# A nanobody against an anti-sigma factor antagonist

At the centre of this binding site lay an alanine, in a helix just before a loop. It offered a binder both a methyl group to lean on and a backbone to hydrogen-bond with. It belonged to our target, an anti-sigma factor antagonist from Phycisphaerales. Every structure and binding change described here was computed, not measured.

The target sequence: MSNAPTITALPDGVLIAIAGDIDYSCTTALRGSIREELDKKPQRMIIDLQNVPYMDSSGVAVLVEALQAQTKGKRKLAVCCLQDKVKGIFEIARLDMVFKIFNSVDEAKEA

The starting nanobody: EVQLVESGGGVVQPGGSLRLSCVASRIDFSGSIMAWYRQTPGNQRDWLATIFNEGVAAYADSVKGRFTVSRDNAKNTVYLQMNSLRPEDTALYYCRDTTNGYWGQGTLVTVSS

Predicted structure:
């Protein structure tokens, strides 16, 4: 599984595409990569999960940390393209109530 | 057997504070997503807060700024600090191991003059 996310610049922020399962074995590295982008204080961050078939609680915590950092700076965060298993953990943790979730990268860019 | 035991409920005046505790046994507590819910008679359980394994938390809008969830992984315990309590906070408060789907028995909080 690739643990290195793909970083794409946007006119107003950054798109972070993650591939592979996100679990305890890789979350330290992922957290570091996302933190580097958060430190740049992008006006928007879009996290594309279309290639993430599974995520455990440690992976979800990384995403919540990113949301908290962006919210503290009054900056935007969106997630998109949740596969079924990942959508399930978001729903049982009630993250559907706190994240802006979109079905595509294009929809996330239009928000 | 997995057990979640809530405590710290009681009767408190409006504007008061309470700290609830939930002690977990026989789970991988440090790896579990824990949550607090509350329920009034005849209604569904309302989600209040979720706390992740590293202490990161998310809150429902209705309690944000008044309630704080925290965890102590060494003691297998999750806490709910409730401040500025209102009569509408009167409910049975439940701890949940969200990862494994277990519920506690609940602890009653009554906010009344």
């Amino acid at each position: 599984m690739s643990n290195a996310p793909t970083i794409t610049a946007l006119p107003d922020g950054v798109l972070i595409a993650i591939a592979g399962d996100i679990d305890y074995s890789c979350t330290t590295a992922l957290r570091g990569s996302i933190r580097e982008e958060l430190d740049k204080k992008p006006q928007r961050m879009i996290i594309d999960l279309q290639n993430v078939p599974y995520m455990d609680s440690s992976g979800v915590a990384v995403l919540v940390e990113a949301l908290q950092a962006q919210t503290k700076g009054k900056r935007k965060l969106a997630v998109c393209c949740l596969q079924d298993k990942v959508k399930g953990i978001f729903e049982i943790a009630r993250l559907d109530m706190v994240f802006k979730i979109f079905n595509s990268v294009d929809e996330a860019k239009e928000a | 057997e997995v057990q979640l035991v809530e405590s710290g409920g009681g009767v408190v005046q409006p504007g008061g504070s309470l700290r609830l505790s939930c002690v977990a046994s026989r789970i991988d507590f440090s790896g579990s997503i824990m949550a607090w819910y509350r329920q009034t008679p005849g209604n569904q359980r309302d989600w209040l807060a979720t706390i992740f394994n590293e202490g990161v938390a998310a809150y429902a809008d209705s309690v944000k700024g008044r309630f704080t969830v925290s965890r102590d992984n060494a003691k297998n315990t999750v806490y709910l600090q409730m401040n500025s309590l209102r009569p509408e906070d009167t409910a049975l408060y439940y701890c949940r191991d969200t990862t494994n789907g277990y519920w506690g028995q609940g602890t009653l909080v009554t906010v009344s003059s």

Numbering ran sequentially along each chain, without an antibody scheme, making that alanine the target's Ala93. In the nanobody's CDR2, Thr50 hydrogen-bonded to its backbone and Phe52 rested against it, while Val56 and Ala57 met another helical stretch. Ile33 in CDR1, Trp47 in the framework and Thr98 in CDR3 added packing. Each trial made substitutions in the parent, meaning the best nanobody so far.

Trial 1. Asn53 to Tyr, Val56 to Asn and Ala57 to Gln gave a predicted loss. The parent's Val56 had lain against target Val64 and Glu65, where a polar amide may have fitted poorly. The variant could not be placed reliably, so its contacts were unknown.

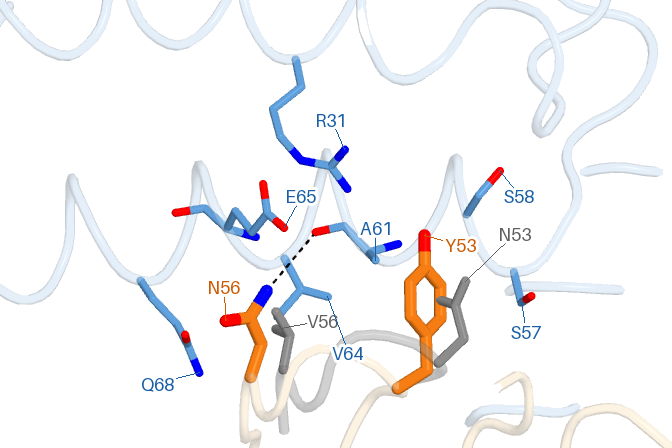
Val56 to Asn and Asn53 to Tyr near target Ser57, Val64 and Glu65, with old side chains gray, new ones orange and target residues blue. Throughout, dashed lines are the polar contacts of just the one model drawn; the text goes by what most predictions agree on, which may be fewer bonds.

Trial 2. Asn53 to Ser, Val56 to Phe and Ala57 to Leu also brought a predicted loss. Binder positions 56 and 57 stayed hydrophobic but grew, perhaps crowding the target helix around Val64 and Gln68. No dependable structure emerged to confirm that.

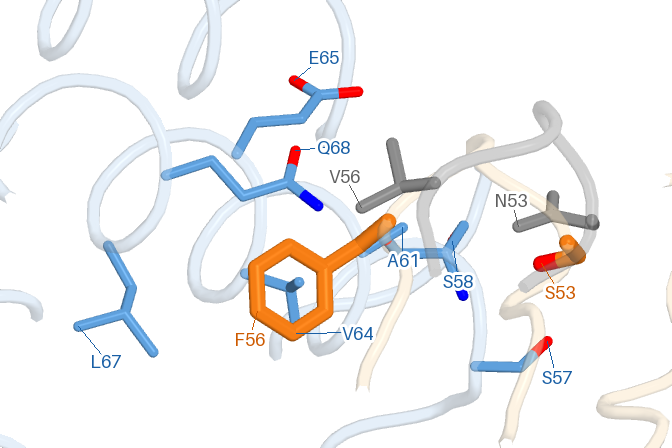
Val56 to Phe and Asn53 to Ser, overlaid on the parent's pose, near target Ser57, Val64 and Gln68.

Trial 3. With Phe52 to Glu, Asn53 to Gln and Thr98 to Phe came a predicted loss. The parent's Phe52 had covered target Val60, Val64, Ala93 and Leu95. Burying a carboxylate there would probably be costly, though the new geometry was uncertain and no substitution was isolated.

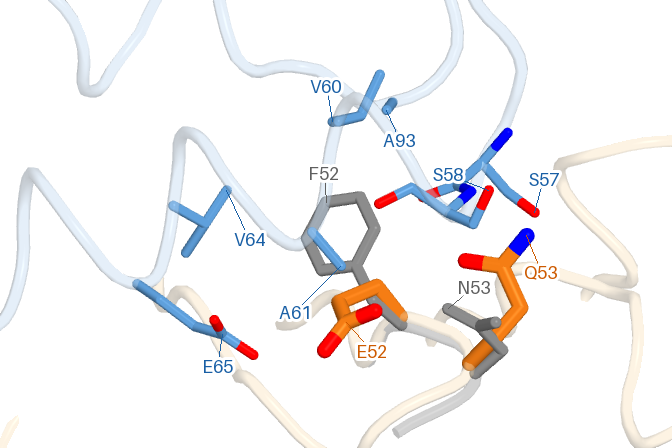
Phe52 to Glu and Asn53 to Gln, overlaid on the parent's pose, near target Val60, Val64 and Ala93.

Trial 4. Gly31 to Asn, Val56 to Ile and Ala57 to Thr produced a predicted loss. The binder's Gly31 had only grazed target Ser57, whereas its Val56 and Ala57 had engaged the helix. Each substitution added bulk, possibly too much, and the variant's placement remained unclear.

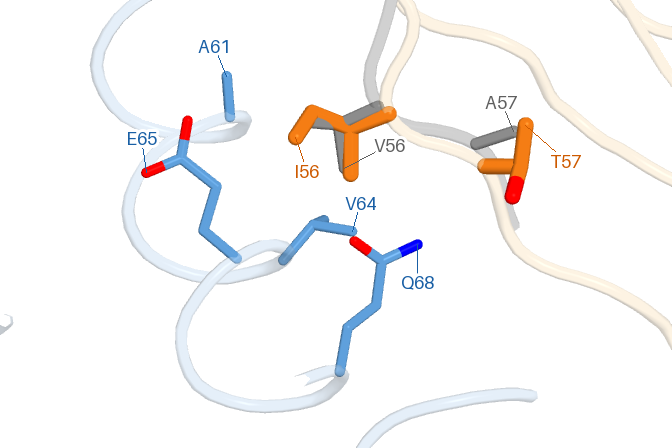
Val56 to Ile and Ala57 to Thr beside target Val64, Glu65 and Gln68.

Trial 5. Ala57 to His, on its own, led to a predicted loss. This alanine had hydrogen-bonded through its backbone to target Gln68. Histidine retained those backbone atoms, so its ring may have hindered the close approach, although the new contacts could not be established.

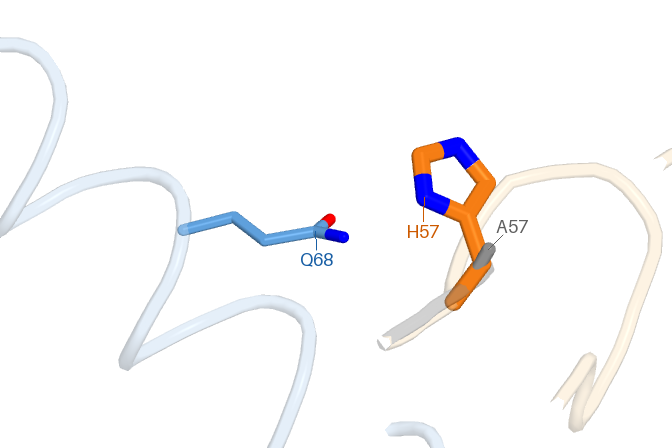
Ala57 to His, overlaid on the parent's pose, beside target Gln68.

Trial 6. Phe52 to Tyr, Asn53 to Ser and Arg96 to Lys amounted to a predicted loss. The binder's Arg96 had made no consistent target contact, while tyrosine added a hydroxyl to a ring in nonpolar surroundings. That hydroxyl was one suspect, but there was no trustworthy model to check.

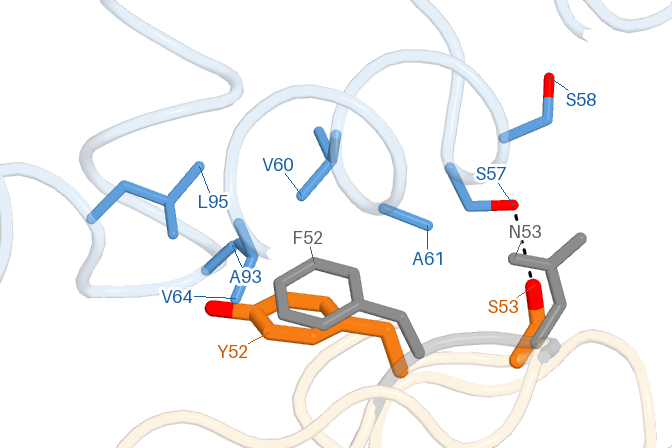
Phe52 to Tyr and Asn53 to Ser near target Val60, Ala93 and Leu95.

Trial 7. For Phe52 to Tyr, Val56 to Glu and Thr98 to Gly, the result was a predicted loss. The binder's Val56 had touched target Glu65, so a glutamate there risked charge repulsion. With the complex unresolved, the other substitutions could equally have contributed.

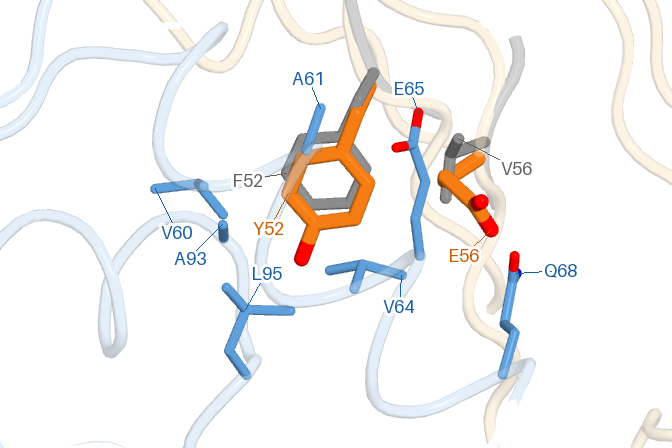
Phe52 to Tyr and Val56 to Glu, overlaid on the parent's pose, near target Val64, Glu65 and Ala93.

Trial 8. Asn53 to Arg, Val56 to Ser and Ala57 to Thr ended in a predicted loss. Serine presumably offered less nonpolar surface to target Val64 than valine had, but no clear binding arrangement was found.

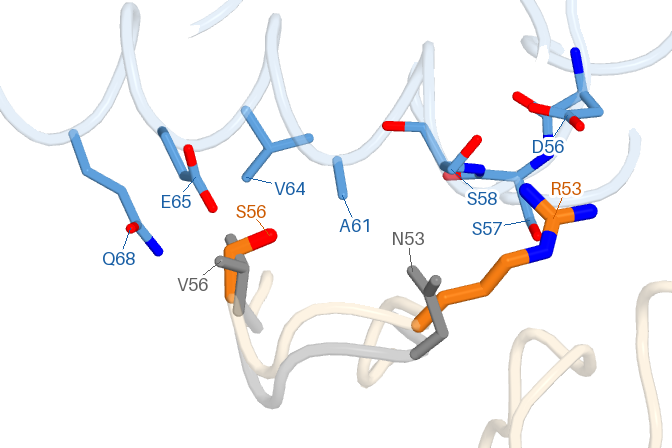
Val56 to Ser and Asn53 to Arg, overlaid on the parent's pose, near target Ser57, Val64 and Glu65.

Trial 9. Ile33 to Leu left predicted binding essentially unchanged. Isoleucine had nestled against target Ser57 and Ile89, whereas leucine merely brushed target Ser57 and Ala93. The lighter contact apparently cost little, and the starting design remained the parent.

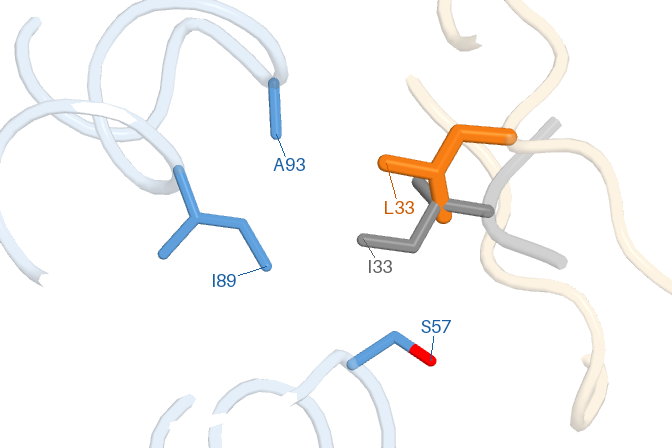
Ile33 to Leu among target Ser57, Ile89 and Ala93.

Trial 10. Thr98 to Ser gave a predicted gain and was carried forward. Removing a methyl group while keeping the hydroxyl reduced packing against target Ile92 to a light touch. That contact did not explain the gain; perhaps the smaller residue let the surrounding interface settle.

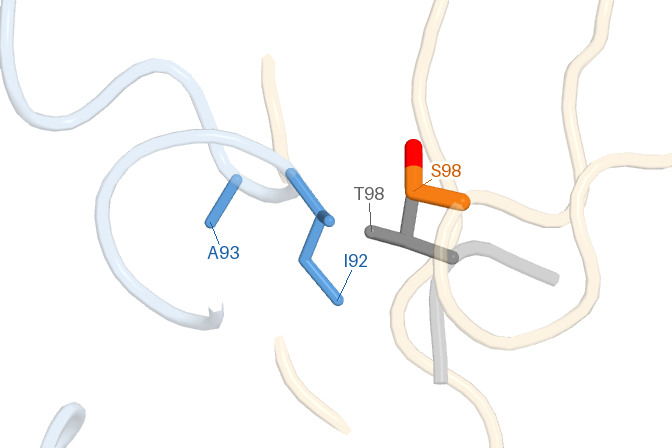
Thr98 to Ser beside target Ile92 and Ala93.

Trial 11. Asp28 to Ile, Val56 to Ser and Asn100 to Tyr caused a large predicted loss. Of the replaced residues, only Val56 had steadily engaged the target, at Ala61, Val64 and Glu65. Losing that packing was a plausible cause, though the variant's position was uncertain.

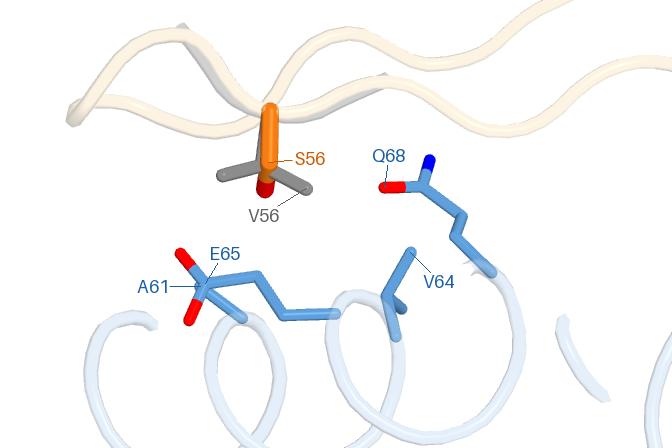
Val56 to Ser, overlaid on the parent's pose, near target Ala61, Val64 and Glu65.

Trial 12. Phe52 to Gln, Asn53 to Arg and Ala57 to Asn likewise brought a large predicted loss. In this parent, Phe52 had covered the hydrophobic patch, and Asn53 and Ala57 had hydrogen-bonded to target Ser57 and Gln68, respectively. Any of these might have suffered, but no reliable complex showed which.

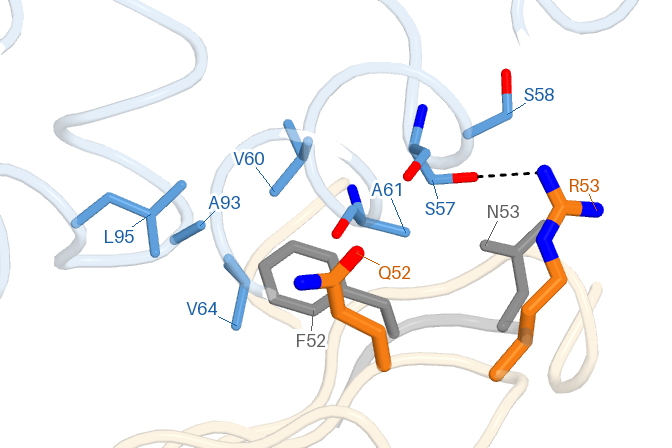
Phe52 to Gln and Asn53 to Arg near target Ser57, Val60 and Ala93.

Trial 13. Phe52 to Val alone produced a large predicted loss. Where the ring had reached target Val60, Val64, Ala93 and Leu95, valine met only Ala61. The binder's Ile33 shifted from target Ile89 to Ala93, and binder Ala58 picked up target Val98, apparently without making up for the ring.

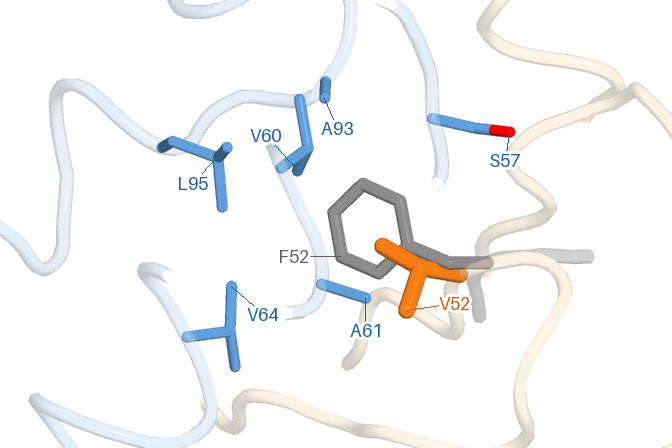
Phe52 to Val among target Val60, Ala61, Val64, Ala93 and Leu95.

Trial 14. After Thr50 to Leu, Val56 to Arg and Tyr59 to Met, there was a large predicted loss. Leucine lacked threonine's hydroxyl for bonding to the backbone of target Ala93, and arginine replaced a compact contact with the helix. Either could have mattered, and the new interface was undetermined.

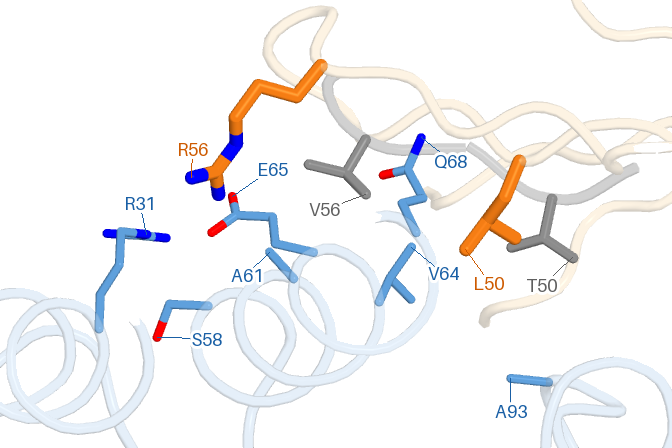
Val56 to Arg and Thr50 to Leu near target Val64, Glu65 and Ala93.

Trial 15. Asn53 to His, Glu54 to Asp and Tyr59 to Arg yielded a predicted gain, and all passed into the parent. The hydrogen bond to target Ser57 moved from binder position 53 to Asp54, whose predecessor had leaned on target Ser58. Arg59, like the tyrosine, only skimmed target Val98. Meanwhile the binder's Phe52 traded target Val64 and Leu95 for Ser57 and Ile89, suggesting a repositioned loop for which no single substitution could take credit.

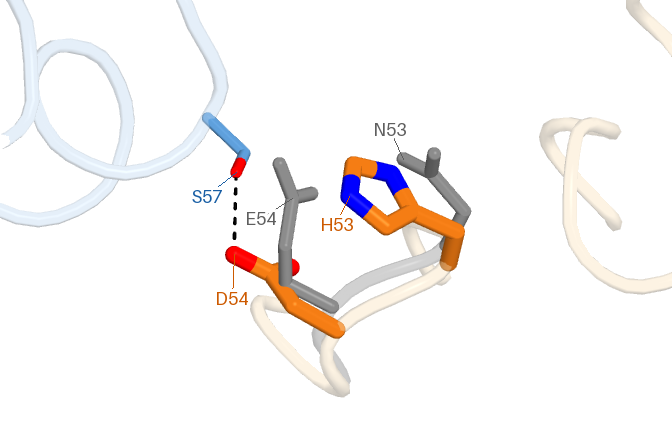
Glu54 to Asp and Asn53 to His beside target Ser57, with the earlier binder overlaid on the variant's pose.

Trial 16. Phe52 to Val, His53 to Pro and Asp54 to Glu delivered a predicted gain and were kept. The ring had touched target Ser57, Val60, Ile89 and Ala93; valine touched Ser57, Val60 and Ala61. Proline sat against target Ser57, which histidine had only grazed. The restored glutamate kept the hydrogen bond to that serine, added one to the backbone of target Ser58, and reached target Ala61. Binder Ile33 gained target Ala93, and binder Val56 regained target Val64 and Glu65. So why did valine fare differently than in trial 13? Its changed neighbours probably let the loop fit the helix without the ring.

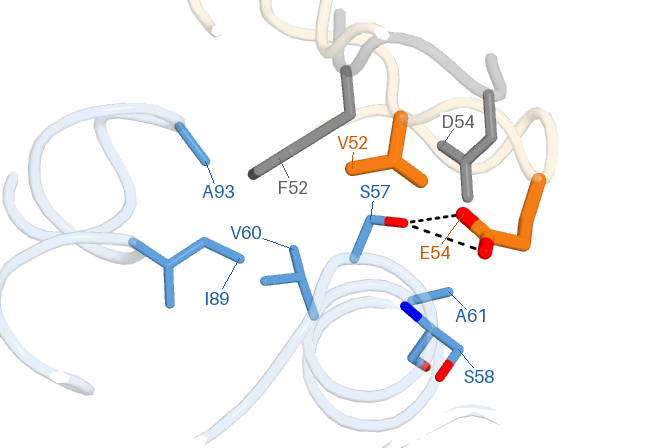
Phe52 to Val and Asp54 to Glu near target Ser57, Ser58, Val60 and Ala61.

That variant was the best of the series, with a confidently modelled interface and a large predicted gain over the start. Its net substitutions were Phe52 to Val, Asn53 to Pro, Tyr59 to Arg and Thr98 to Ser.

Its sequence: EVQLVESGGGVVQPGGSLRLSCVASRIDFSGSIMAWYRQTPGNQRDWLATIVPEGVAARADSVKGRFTVSRDNAKNTVYLQMNSLRPEDTALYYCRDSTNGYWGQGTLVTVSS

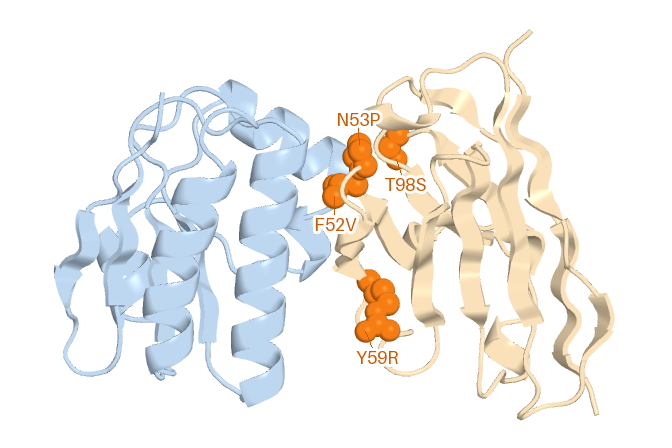
The whole final complex, with the target pale blue, the binder pale orange and side chains differing from the start as orange spheres.

What, then, did this target want? Around its Ile92 and Ala93, the predictions favored a binder with a hydrogen-bonding threonine at 50, an aliphatic side chain at 33 and serine over threonine at 98. The binder's Trp47, never varied, laid an aromatic surface against target Arg94, Met97 and Val98.

Along the target helix from Ser57 to Gln68, the predictions favored a compact CDR2: Val52 and Pro53 for packing, together with Glu54 for hydrogen bonds, then a modest hydrophobe at 56 and alanine at 57. They disfavored histidine at 57 and shrinking Phe52 to valine in isolation. Other larger residues at 57, polar groups at 52, leucine at 50 and every replacement tried for Val56 also accompanied predicted losses, though always alongside other substitutions.